# Editing an antibody against a DUF2283 protein

The target is a DUF2283 domain-containing protein from Desulfofundulus.

Target sequence: MKITYDFEGDVLYILLREARPDDSFDINPGITAEVDENGELIGIEIVAARERGISLNDLHLENLPYLPASRAI

Starting antibody Fv, numbered sequentially along each chain: VH: EVQLVESGGGLVQPGGSLRLSCATSGFEFEDYDMSWVRQPPGKALEWLGFIRDKRSDGTTEYSASVKGRFSISRDNSQSILYLQMNTLRAEDSATYYCARETHLSRIALYWGQGTSVTVSS VL: DIVMTQSPSSLAVSAGEKVTMSCKSSQSLAKGPYSDNRLAWYQQKPGQSPKLLIYWASIRFSGVPDRFTGSGSGTDFTLTINGVQAEDLAVYYCKQNLALSTFGGGTKLELK

Folding the sequences together gives this model.
Amino acid sequence: MKITYDFEGDVLYILLREARPDDSFDINPGITAEVDENGELIGIEIVAARERGISLNDLHLENLPYLPASRAI
Amino acid sequence: EVQLVESGGGLVQPGGSLRLSCATSGFEFEDYDMSWVRQPPGKALEWLGFIRDKRSDGTTEYSASVKGRFSISRDNSQSILYLQMNTLRAEDSATYYCARETHLSRIALYWGQGTSVTVSS
Amino acid sequence: DIVMTQSPSSLAVSAGEKVTMSCKSSQSLAKGPYSDNRLAWYQQKPGQSPKLLIYWASIRFSGVPDRFTGSGSGTDFTLTINGVQAEDLAVYYCKQNLALSTFGGGTKLELK
Repeated sequence: MKITYDFEGDVLYILLREARPDDSFDINPGITAEVDENGELIGIEIVAARERGISLNDLHLENLPYLPASRAI
Repeated sequence: EVQLVESGGGLVQPGGSLRLSCATSGFEFEDYDMSWVRQPPGKALEWLGFIRDKRSDGTTEYSASVKGRFSISRDNSQSILYLQMNTLRAEDSATYYCARETHLSRIALYWGQGTSVTVSS
Repeated sequence: DIVMTQSPSSLAVSAGEKVTMSCKSSQSLAKGPYSDNRLAWYQQKPGQSPKLLIYWASIRFSGVPDRFTGSGSGTDFTLTINGVQAEDLAVYYCKQNLALSTFGGGTKLELK
């Protein structure tokens, strides 16, 4: 899973899994879903993320299944 | 910071060919669709086509005005976008811009400064 | 291709006035189950590259002043500048993103 934030553009992109894109559709104005050939979700793009109240400063990750020891904070 | 810098413009004879480059930096180039847009002097912007990112195998689409004459390619290892222009005509004289599109919504947020192409007999 | 028609081709107003310009598409720009309009507005100041102002017909891009408002749906779209300032001297383009993108012919804004 990869989260990319373009600070200057205020564009948030969430790649759930690597797959070949087949189609996209809008969830809401400025929020777009991307699906594979089976209609399974691949990714989500959110423009104007800060103005929607979406902040990566408050990103909480809980109950992660496993962290390798070399990545411990 | 995202940077797009076009180069390779110049004077060319009708029927000639020219290759434009768009050097990119500040982002993972292979993950983004890229487009070319031109503007003849004193005229409107004209979208020319785009090239898809690595996940879509870099497939291309073109406007009817340039299809068959222009070719878009990318070098993901060097982060460079190209526009190959063949069989040039006087009406191809313009400033040529590259642009980076958003992942899914096809919004051109970042533009280069443009490079000038003059096709003159 | 989807044809985009902008009007007027140019207009002149005094600073502080309200400006309205039109963009019409040859077919509806709404797509998907929520009928979202695939239209953007760009500003191009003299000697500069285009800059995004509005996307999804009505959402202001980050850093764009509140005086810029996009509206409309389907085939009829409007850009409004409420209280024009000297730095707004530019050509304004609409662009559809529903199909292979196309730009409108532009509206040139001049100050009296």

All structures and changes in binding described here are computed predictions, with no measurement to confirm them.

## Light-chain W56Y

Problem: What does a smaller aromatic ring do at this CDR-L2 position?

Solution: Predicted binding is about the same, and the starting design remains the parent. Trp56 lies against the target's Asp26, Pro29 and Gly30. Tyrosine keeps the last two, which seems to suffice, although light-chain Tyr55 also loses a hydrogen bond to the backbone of target Ala48.

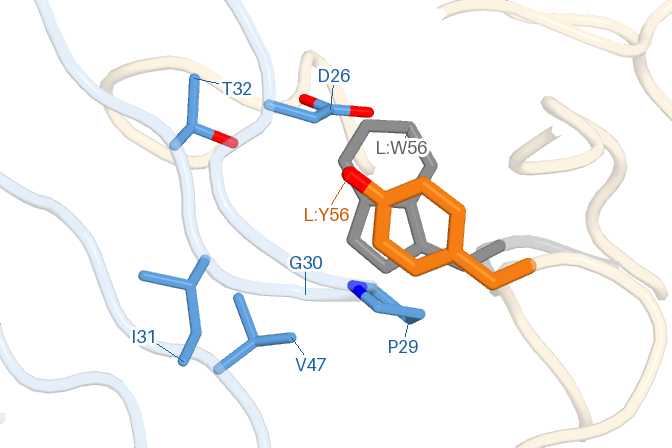
Light-chain W56Y near target Asp26, Pro29 and Gly30, with the old side chain gray, the new one orange and target residues blue. Here and below, any dashes link polar atoms that lie close in one sampled model; the text goes by what most predictions agree on, which may be fewer bonds.

## Heavy-chain T102N with light-chain R38K and R60T

Problem: How do these edits in CDR-H3, CDR-L1 and CDR-L2 fare together?

Solution: They leave predicted binding essentially unchanged and are dropped. Asn102, like threonine, only grazes target Val11 and Glu45, and position 60 stays peripheral. Lys38 loses arginine's salt bridge to target Asp26, so that pairing appears dispensable here.

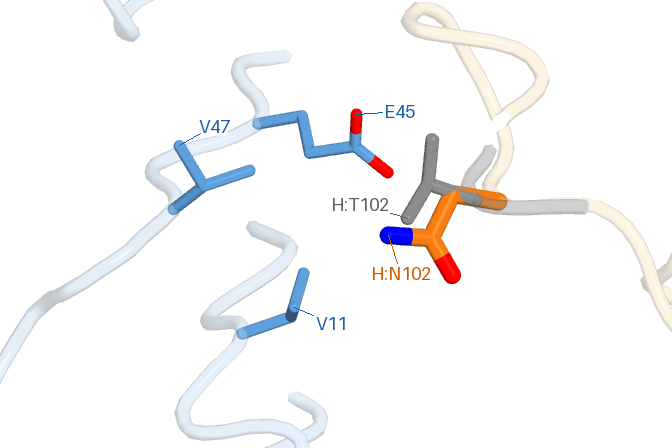
Heavy-chain T102N near target Val11, Glu45 and Val47.

## Light-chain G32D

Problem: What follows when a CDR-L1 glycine becomes aspartate?

Solution: Predicted binding is stronger, and this variant becomes the parent. The contacts do not explain why. Neither residue touches the target steadily, while light-chain Tyr34 and Asp36 lose packing against target Ile27 and Asp26, respectively. Replacing a flexible glycine may change the loop's preferred shape.

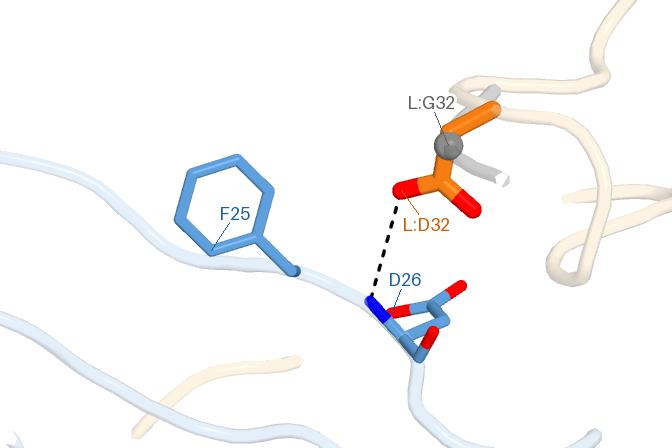
Light-chain G32D near target Phe25 and Asp26.

## Light-chain N37K

Problem: What does a positive charge do further along CDR-L1?

Solution: The edit strengthens predicted binding and is carried forward. Asn37 has no steady contact, and lysine only brushes target Pro29. Elsewhere, light-chain Lys31 gains a salt bridge to target Asp23 and Tyr34 regains target Ile27, though Asp32 approaches the like-charged target Asp26. The benefit may come from resettling the loop along this acidic stretch.

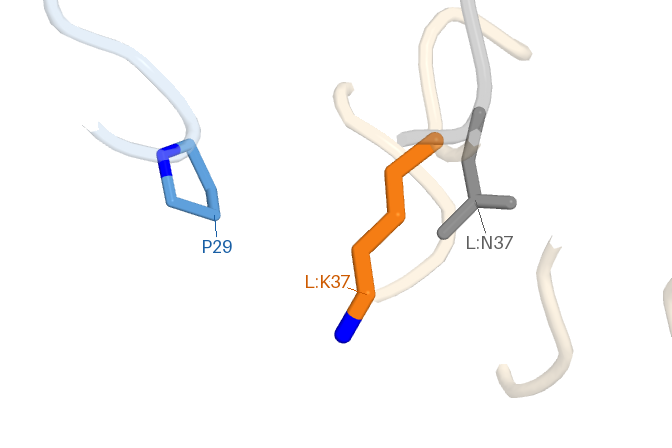
Light-chain N37K near target Pro29.

## Heavy-chain D57A

Problem: What happens when this CDR-H2 aspartate is trimmed to alanine?

Solution: Predicted binding holds level, so the parent stays. The salt bridge to target Arg20 disappears, while heavy-chain Arg55 gains a hydrogen bond to the backbone of target Ala19. Either the bridge contributes little or the new bond offsets its loss.

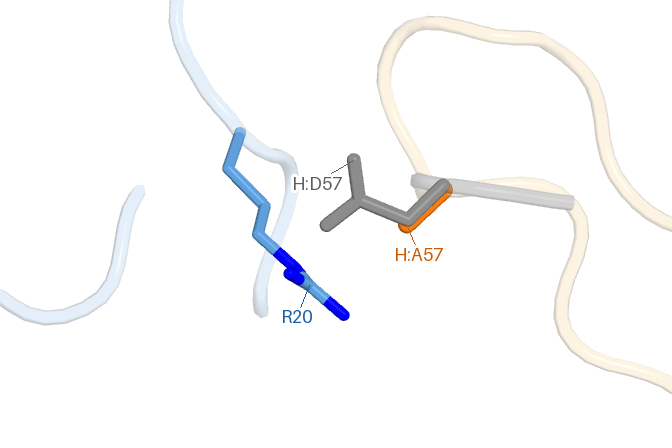
Heavy-chain D57A near target Arg20.

## Heavy-chain S56Y, L104I and S105P

Problem: How does a CDR-H2 tyrosine fare alongside two CDR-H3 edits?

Solution: This variant is predicted to bind more weakly and is set aside. Tyr56 gains packing against target Arg20 and Pro21, but Ile104 loses leucine's contacts with target Tyr13 and Ile44. Pro105, lacking both a backbone NH and a hydroxyl, gives up serine's two hydrogen bonds to target Glu45. That is a plausible cause, though no edit is isolated.

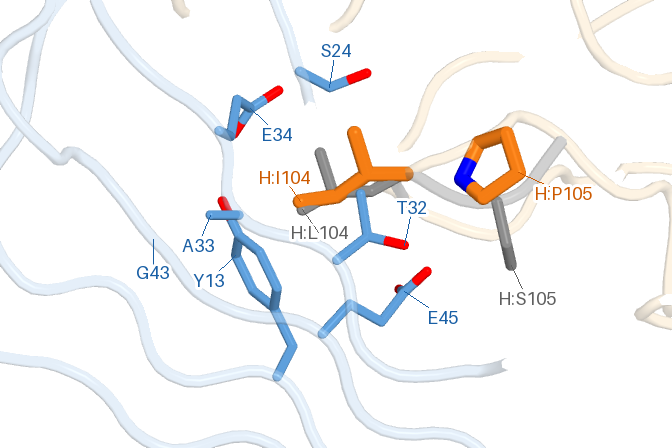
Heavy-chain L104I and S105P near target Tyr13, Thr32, Glu34 and Glu45.

## Heavy-chain T102Y and L104H with light-chain F61Q

Problem: What comes of two new rings in CDR-H3 and one fewer in CDR-L2?

Solution: Predicted binding weakens, and the parent is retained. Tyr102, His104 and Gln61 form new hydrogen bonds to target Asp6, Glu34 and the Glu8 backbone, respectively. However, position 104 loses packing against target Tyr13, Ile44 and Glu45, and position 61 against Gly9. The polar gains may not repay the lost packing and the cost of shedding water.

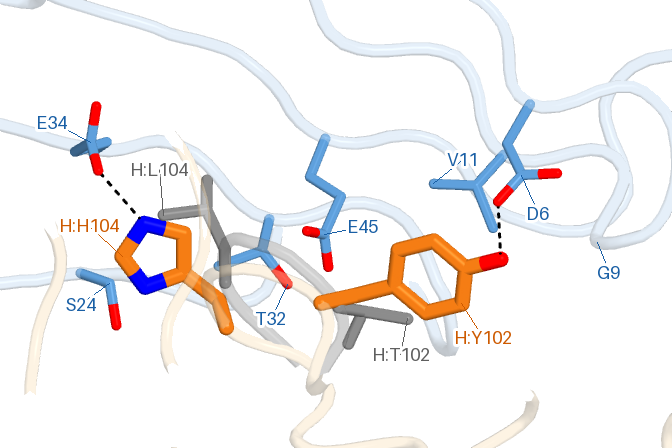
Heavy-chain L104H and T102Y near target Asp6, Val11, Thr32, Glu34 and Glu45.

## Heavy-chain H103N

Problem: What changes when this CDR-H3 histidine becomes asparagine?

Solution: Little changes in predicted binding, and the edit is not kept. Asn103 preserves the backbone hydrogen bond to target Glu45 but loses histidine's packing against target Tyr13. Heavy-chain Leu104 also leaves target Tyr13 and Ile44. Those contacts therefore look optional, and their loss alone is unlikely to explain the previous two results.

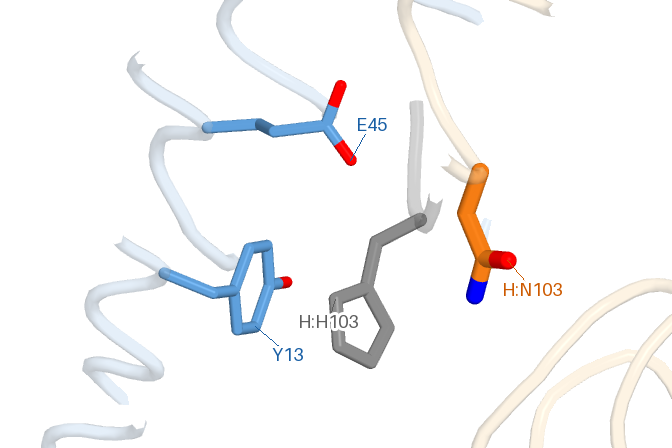
Heavy-chain H103N near target Tyr13 and Glu45.

## Light-chain W56Q

Problem: How does glutamine compare with tryptophan in CDR-L2?

Solution: Predicted binding is weaker, so tryptophan stays. Of the target's Asp26, Pro29 and Gly30, glutamine touches only Gly30. Light-chain Asp32 and Ser35 also lose the hydrogen bonds they make to target Asp26 in the parent. Since tyrosine keeps Pro29 and is tolerated in the starting design, a flat ring against that proline probably matters.

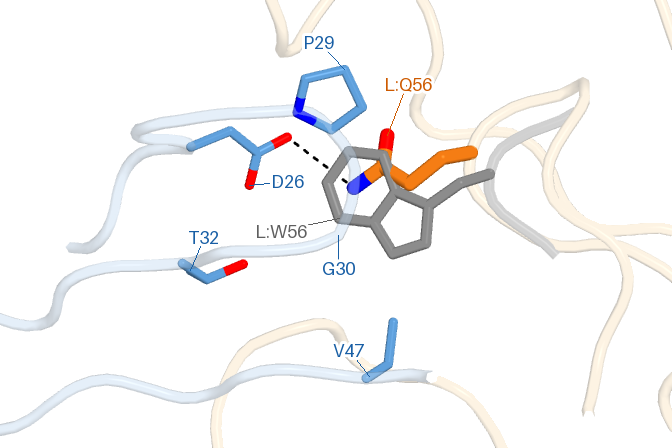
Light-chain W56Q near target Asp26, Pro29 and Gly30.

## Light-chain R60G

Problem: What is the effect of removing this CDR-L2 side chain?

Solution: The variant matches the parent in predicted binding and does not replace it. Arg60 has no steady contact, and glycine is at most fleetingly near target Glu51, suggesting a position outside the working interface.

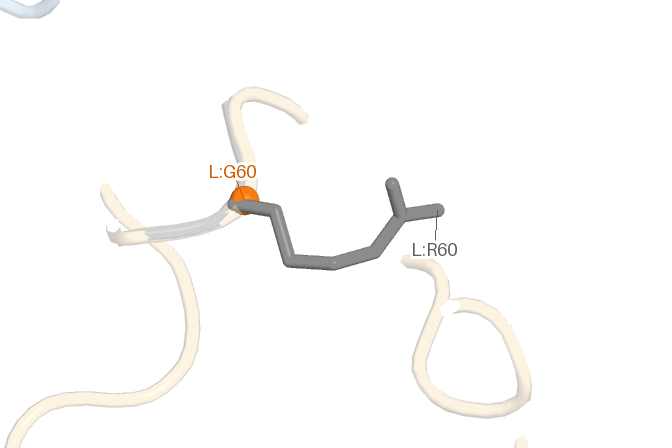
Light-chain R60G, with no target residue close enough to be drawn.

## Light-chain Y34L

Problem: What happens when leucine replaces this CDR-L1 tyrosine?

Solution: There is no clear shift in predicted binding, and the parent stands. Tyrosine's packing against target Ile27, Asn28 and Pro29 vanishes. Light-chain Lys31 and Ser35 gain packing against target Ser24 and Asp26, respectively, which may compensate.

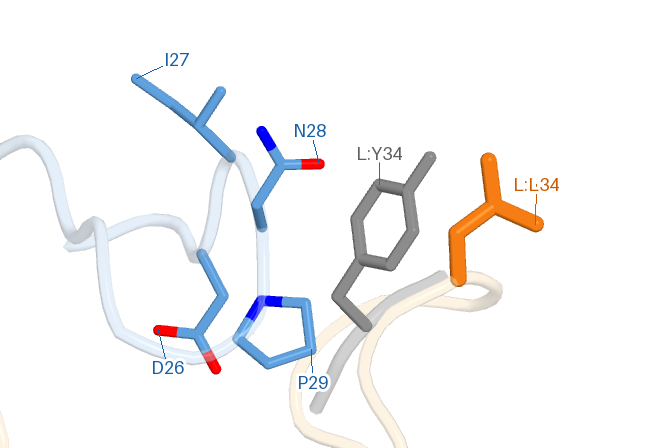
Light-chain Y34L near target Ile27, Asn28 and Pro29.

## Heavy-chain L104H and S105Y with light-chain R38K

Problem: How do adjacent rings in CDR-H3 fare with a CDR-L1 lysine?

Solution: Predicted binding is far weaker, and the edits are discarded. His104 keeps its backbone bond to target Glu45 but loses target Tyr13 and Ile44. Tyr105 trades both of serine's bonds to Glu45 for contacts with target Gly30, Thr32 and Val47. Lys38 loses the bridge to target Asp26, and other light-chain contacts with Asp23 and Asp26 go too. Because R38K is tolerated in an earlier combination, suspicion falls on CDR-H3, where bulkier residues may disturb the fit.

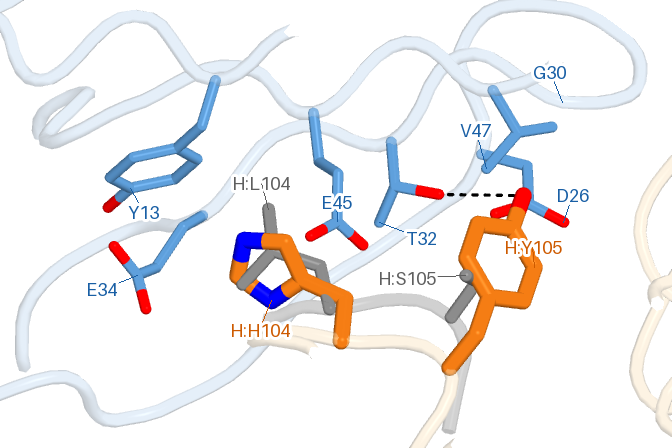
Heavy-chain L104H and S105Y near target Gly30, Thr32, Glu34, Glu45 and Val47.

## Heavy-chain T59M

Problem: What does a longer, nonpolar side chain do here in CDR-H2?

Solution: It makes no appreciable difference to predicted binding and is dropped. Threonine only skims target Arg20, and methionine finds no lasting partner.

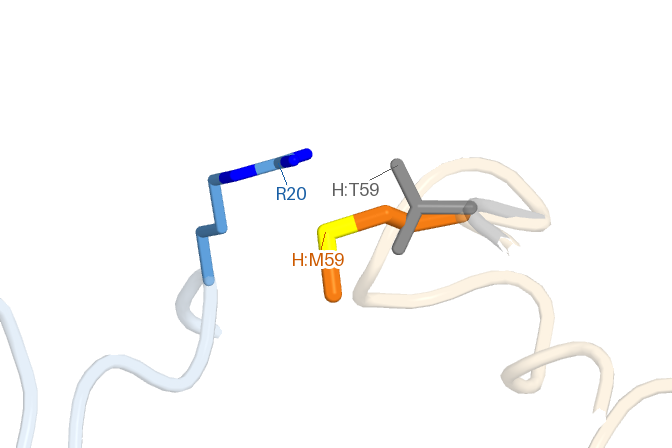
Heavy-chain T59M near target Arg20.

## Light-chain Y34D

Problem: What if the CDR-L1 tyrosine becomes an acid?

Solution: Predicted binding stays comparable, leaving the parent in place. Aspartate gives up packing against target Ile27, Asn28 and Pro29, while light-chain Lys31 and Ser35 again gain contacts around target Asp26. With two very different replacements tolerated, this ring appears unnecessary.

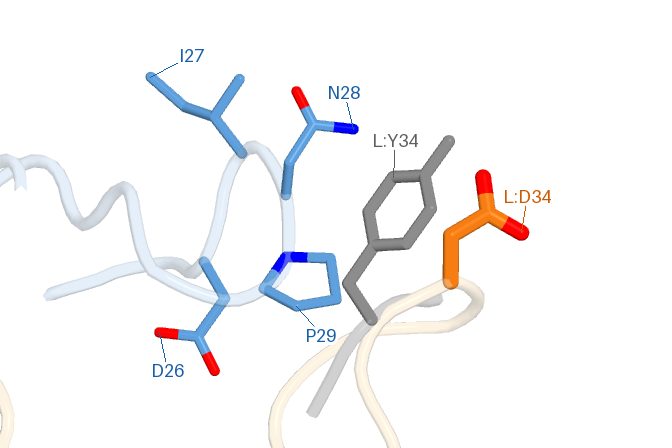
Light-chain Y34D near target Asp26, Ile27, Asn28 and Pro29.

## Heavy-chain D57G, T102V and H103N

Problem: How does a CDR-H2 glycine combine with these CDR-H3 edits?

Solution: Together they give stronger predicted binding and form the new parent. Valine replaces threonine's hydroxyl with a methyl group and packs against target Val11 and Glu45, which threonine only grazes. Asn103 leaves target Tyr13 but keeps its backbone bond to Glu45. Gly57 loses the bridge to target Arg20, while heavy-chain Arg55 and Ser56 gain hydrogen bonds to target Ala19 and Arg20, respectively. H103N alone is neutral, so valine's packing or a more flexible CDR-H2 may be responsible, but neither is isolated.

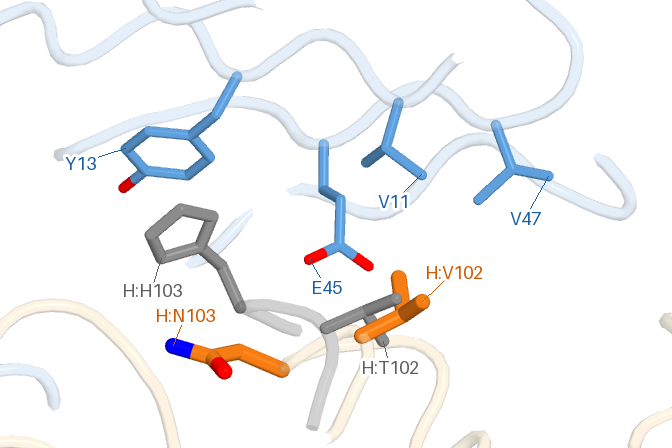
Heavy-chain T102V and H103N near target Val11, Tyr13 and Glu45.

## Light-chain F61Y

Problem: What does adding a hydroxyl to this CDR-L2 ring do?

Solution: Predicted binding is unmoved, and phenylalanine stays. Both rings rest against target Gly9, and the hydroxyl gains no partner.

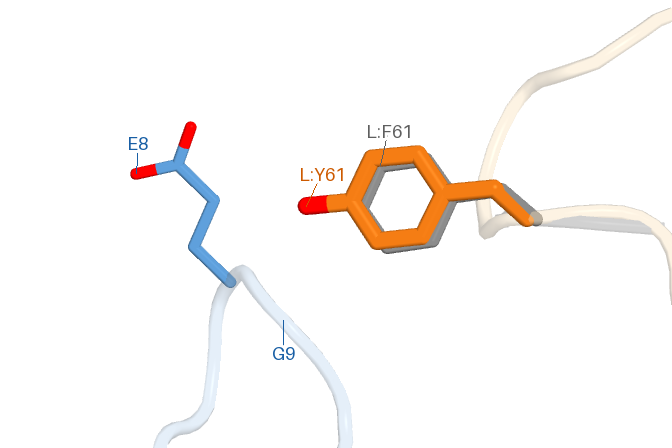
Light-chain F61Y near target Glu8 and Gly9.

## Heavy-chain V102S and N103H with light-chain F61Y

Problem: How do serine and a restored histidine in CDR-H3 fare with the CDR-L2 tyrosine?

Solution: The variant has far weaker predicted binding and is not kept. Ser102 loses valine's packing against target Val11 and Glu45, and heavy-chain Tyr110 loses a hydrogen bond to the backbone of target Gly9. His103 regains target Tyr13, and Tyr61 still covers Gly9. The swaps at 103 and 61 are each neutral alone, which points to position 102 without proving it.

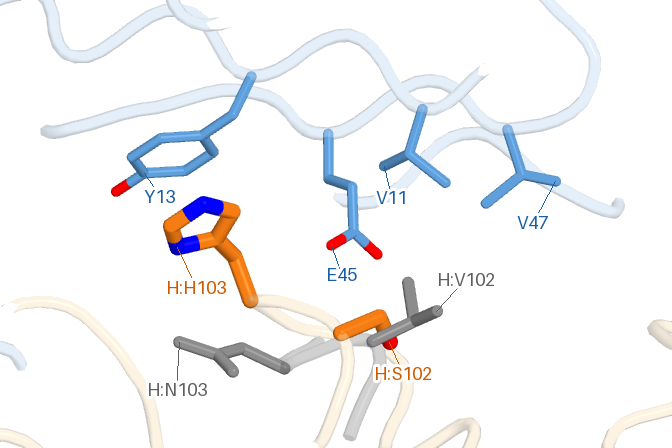
Heavy-chain N103H and V102S near target Val11, Tyr13 and Glu45.

## The resulting design

The best design carries light-chain G32D and N37K and heavy-chain D57G, T102V and H103N. Its predicted binding is far stronger than the starting design's, and its interface is modelled with confidence.

Final sequence: VH: EVQLVESGGGLVQPGGSLRLSCATSGFEFEDYDMSWVRQPPGKALEWLGFIRDKRSGGTTEYSASVKGRFSISRDNSQSILYLQMNTLRAEDSATYYCAREVNLSRIALYWGQGTSVTVSS VL: DIVMTQSPSSLAVSAGEKVTMSCKSSQSLAKDPYSDKRLAWYQQKPGQSPKLLIYWASIRFSGVPDRFTGSGSGTDFTLTINGVQAEDLAVYYCKQNLALSTFGGGTKLELK

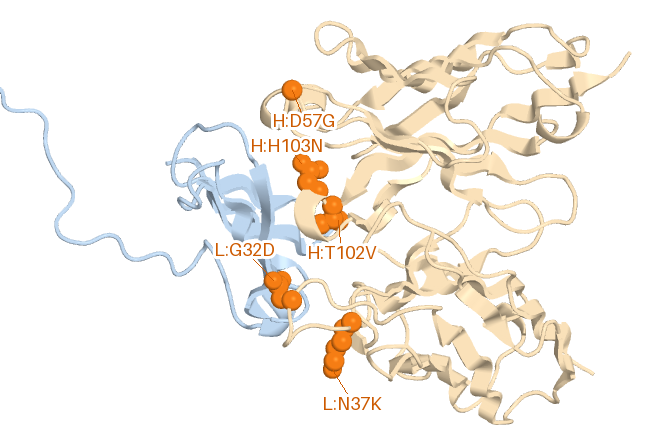
The whole final complex, with the target pale blue, the binder pale orange and side chains that differ from the start as orange spheres.

## What this target wants from a binder

The predictions favor a CDR-H3 that hydrogen-bonds to the target's strand residue Glu45 through heavy-chain positions 103 to 105. They suggest a compact nonpolar valine at 102 against target Val11, leucine at 104 against target Thr32 and Glu34, and a small hydrogen-bonding serine at 105. Heavy-chain Asp31, Arg55 and Arg100 form salt bridges with target Lys2, Glu34 and Asp6, respectively, though these positions are never varied.

On the light chain, the predictions favor an aromatic ring at 56 against target Pro29 and Gly30, and either phenylalanine or tyrosine at 61 against Gly9. Asp32 and Lys37 seem to help by shaping CDR-L1 along target Asp23 to Pro29. Light-chain positions 34 and 60 and heavy-chain position 59 tolerate the replacements tried, and the salt bridge to target Arg20 is dispensable.

The predictions disfavor glutamine at light-chain 56. They also caution against serine or tyrosine at heavy-chain 102, histidine or isoleucine at 104, and proline or tyrosine at 105, although each of these appears only alongside other edits.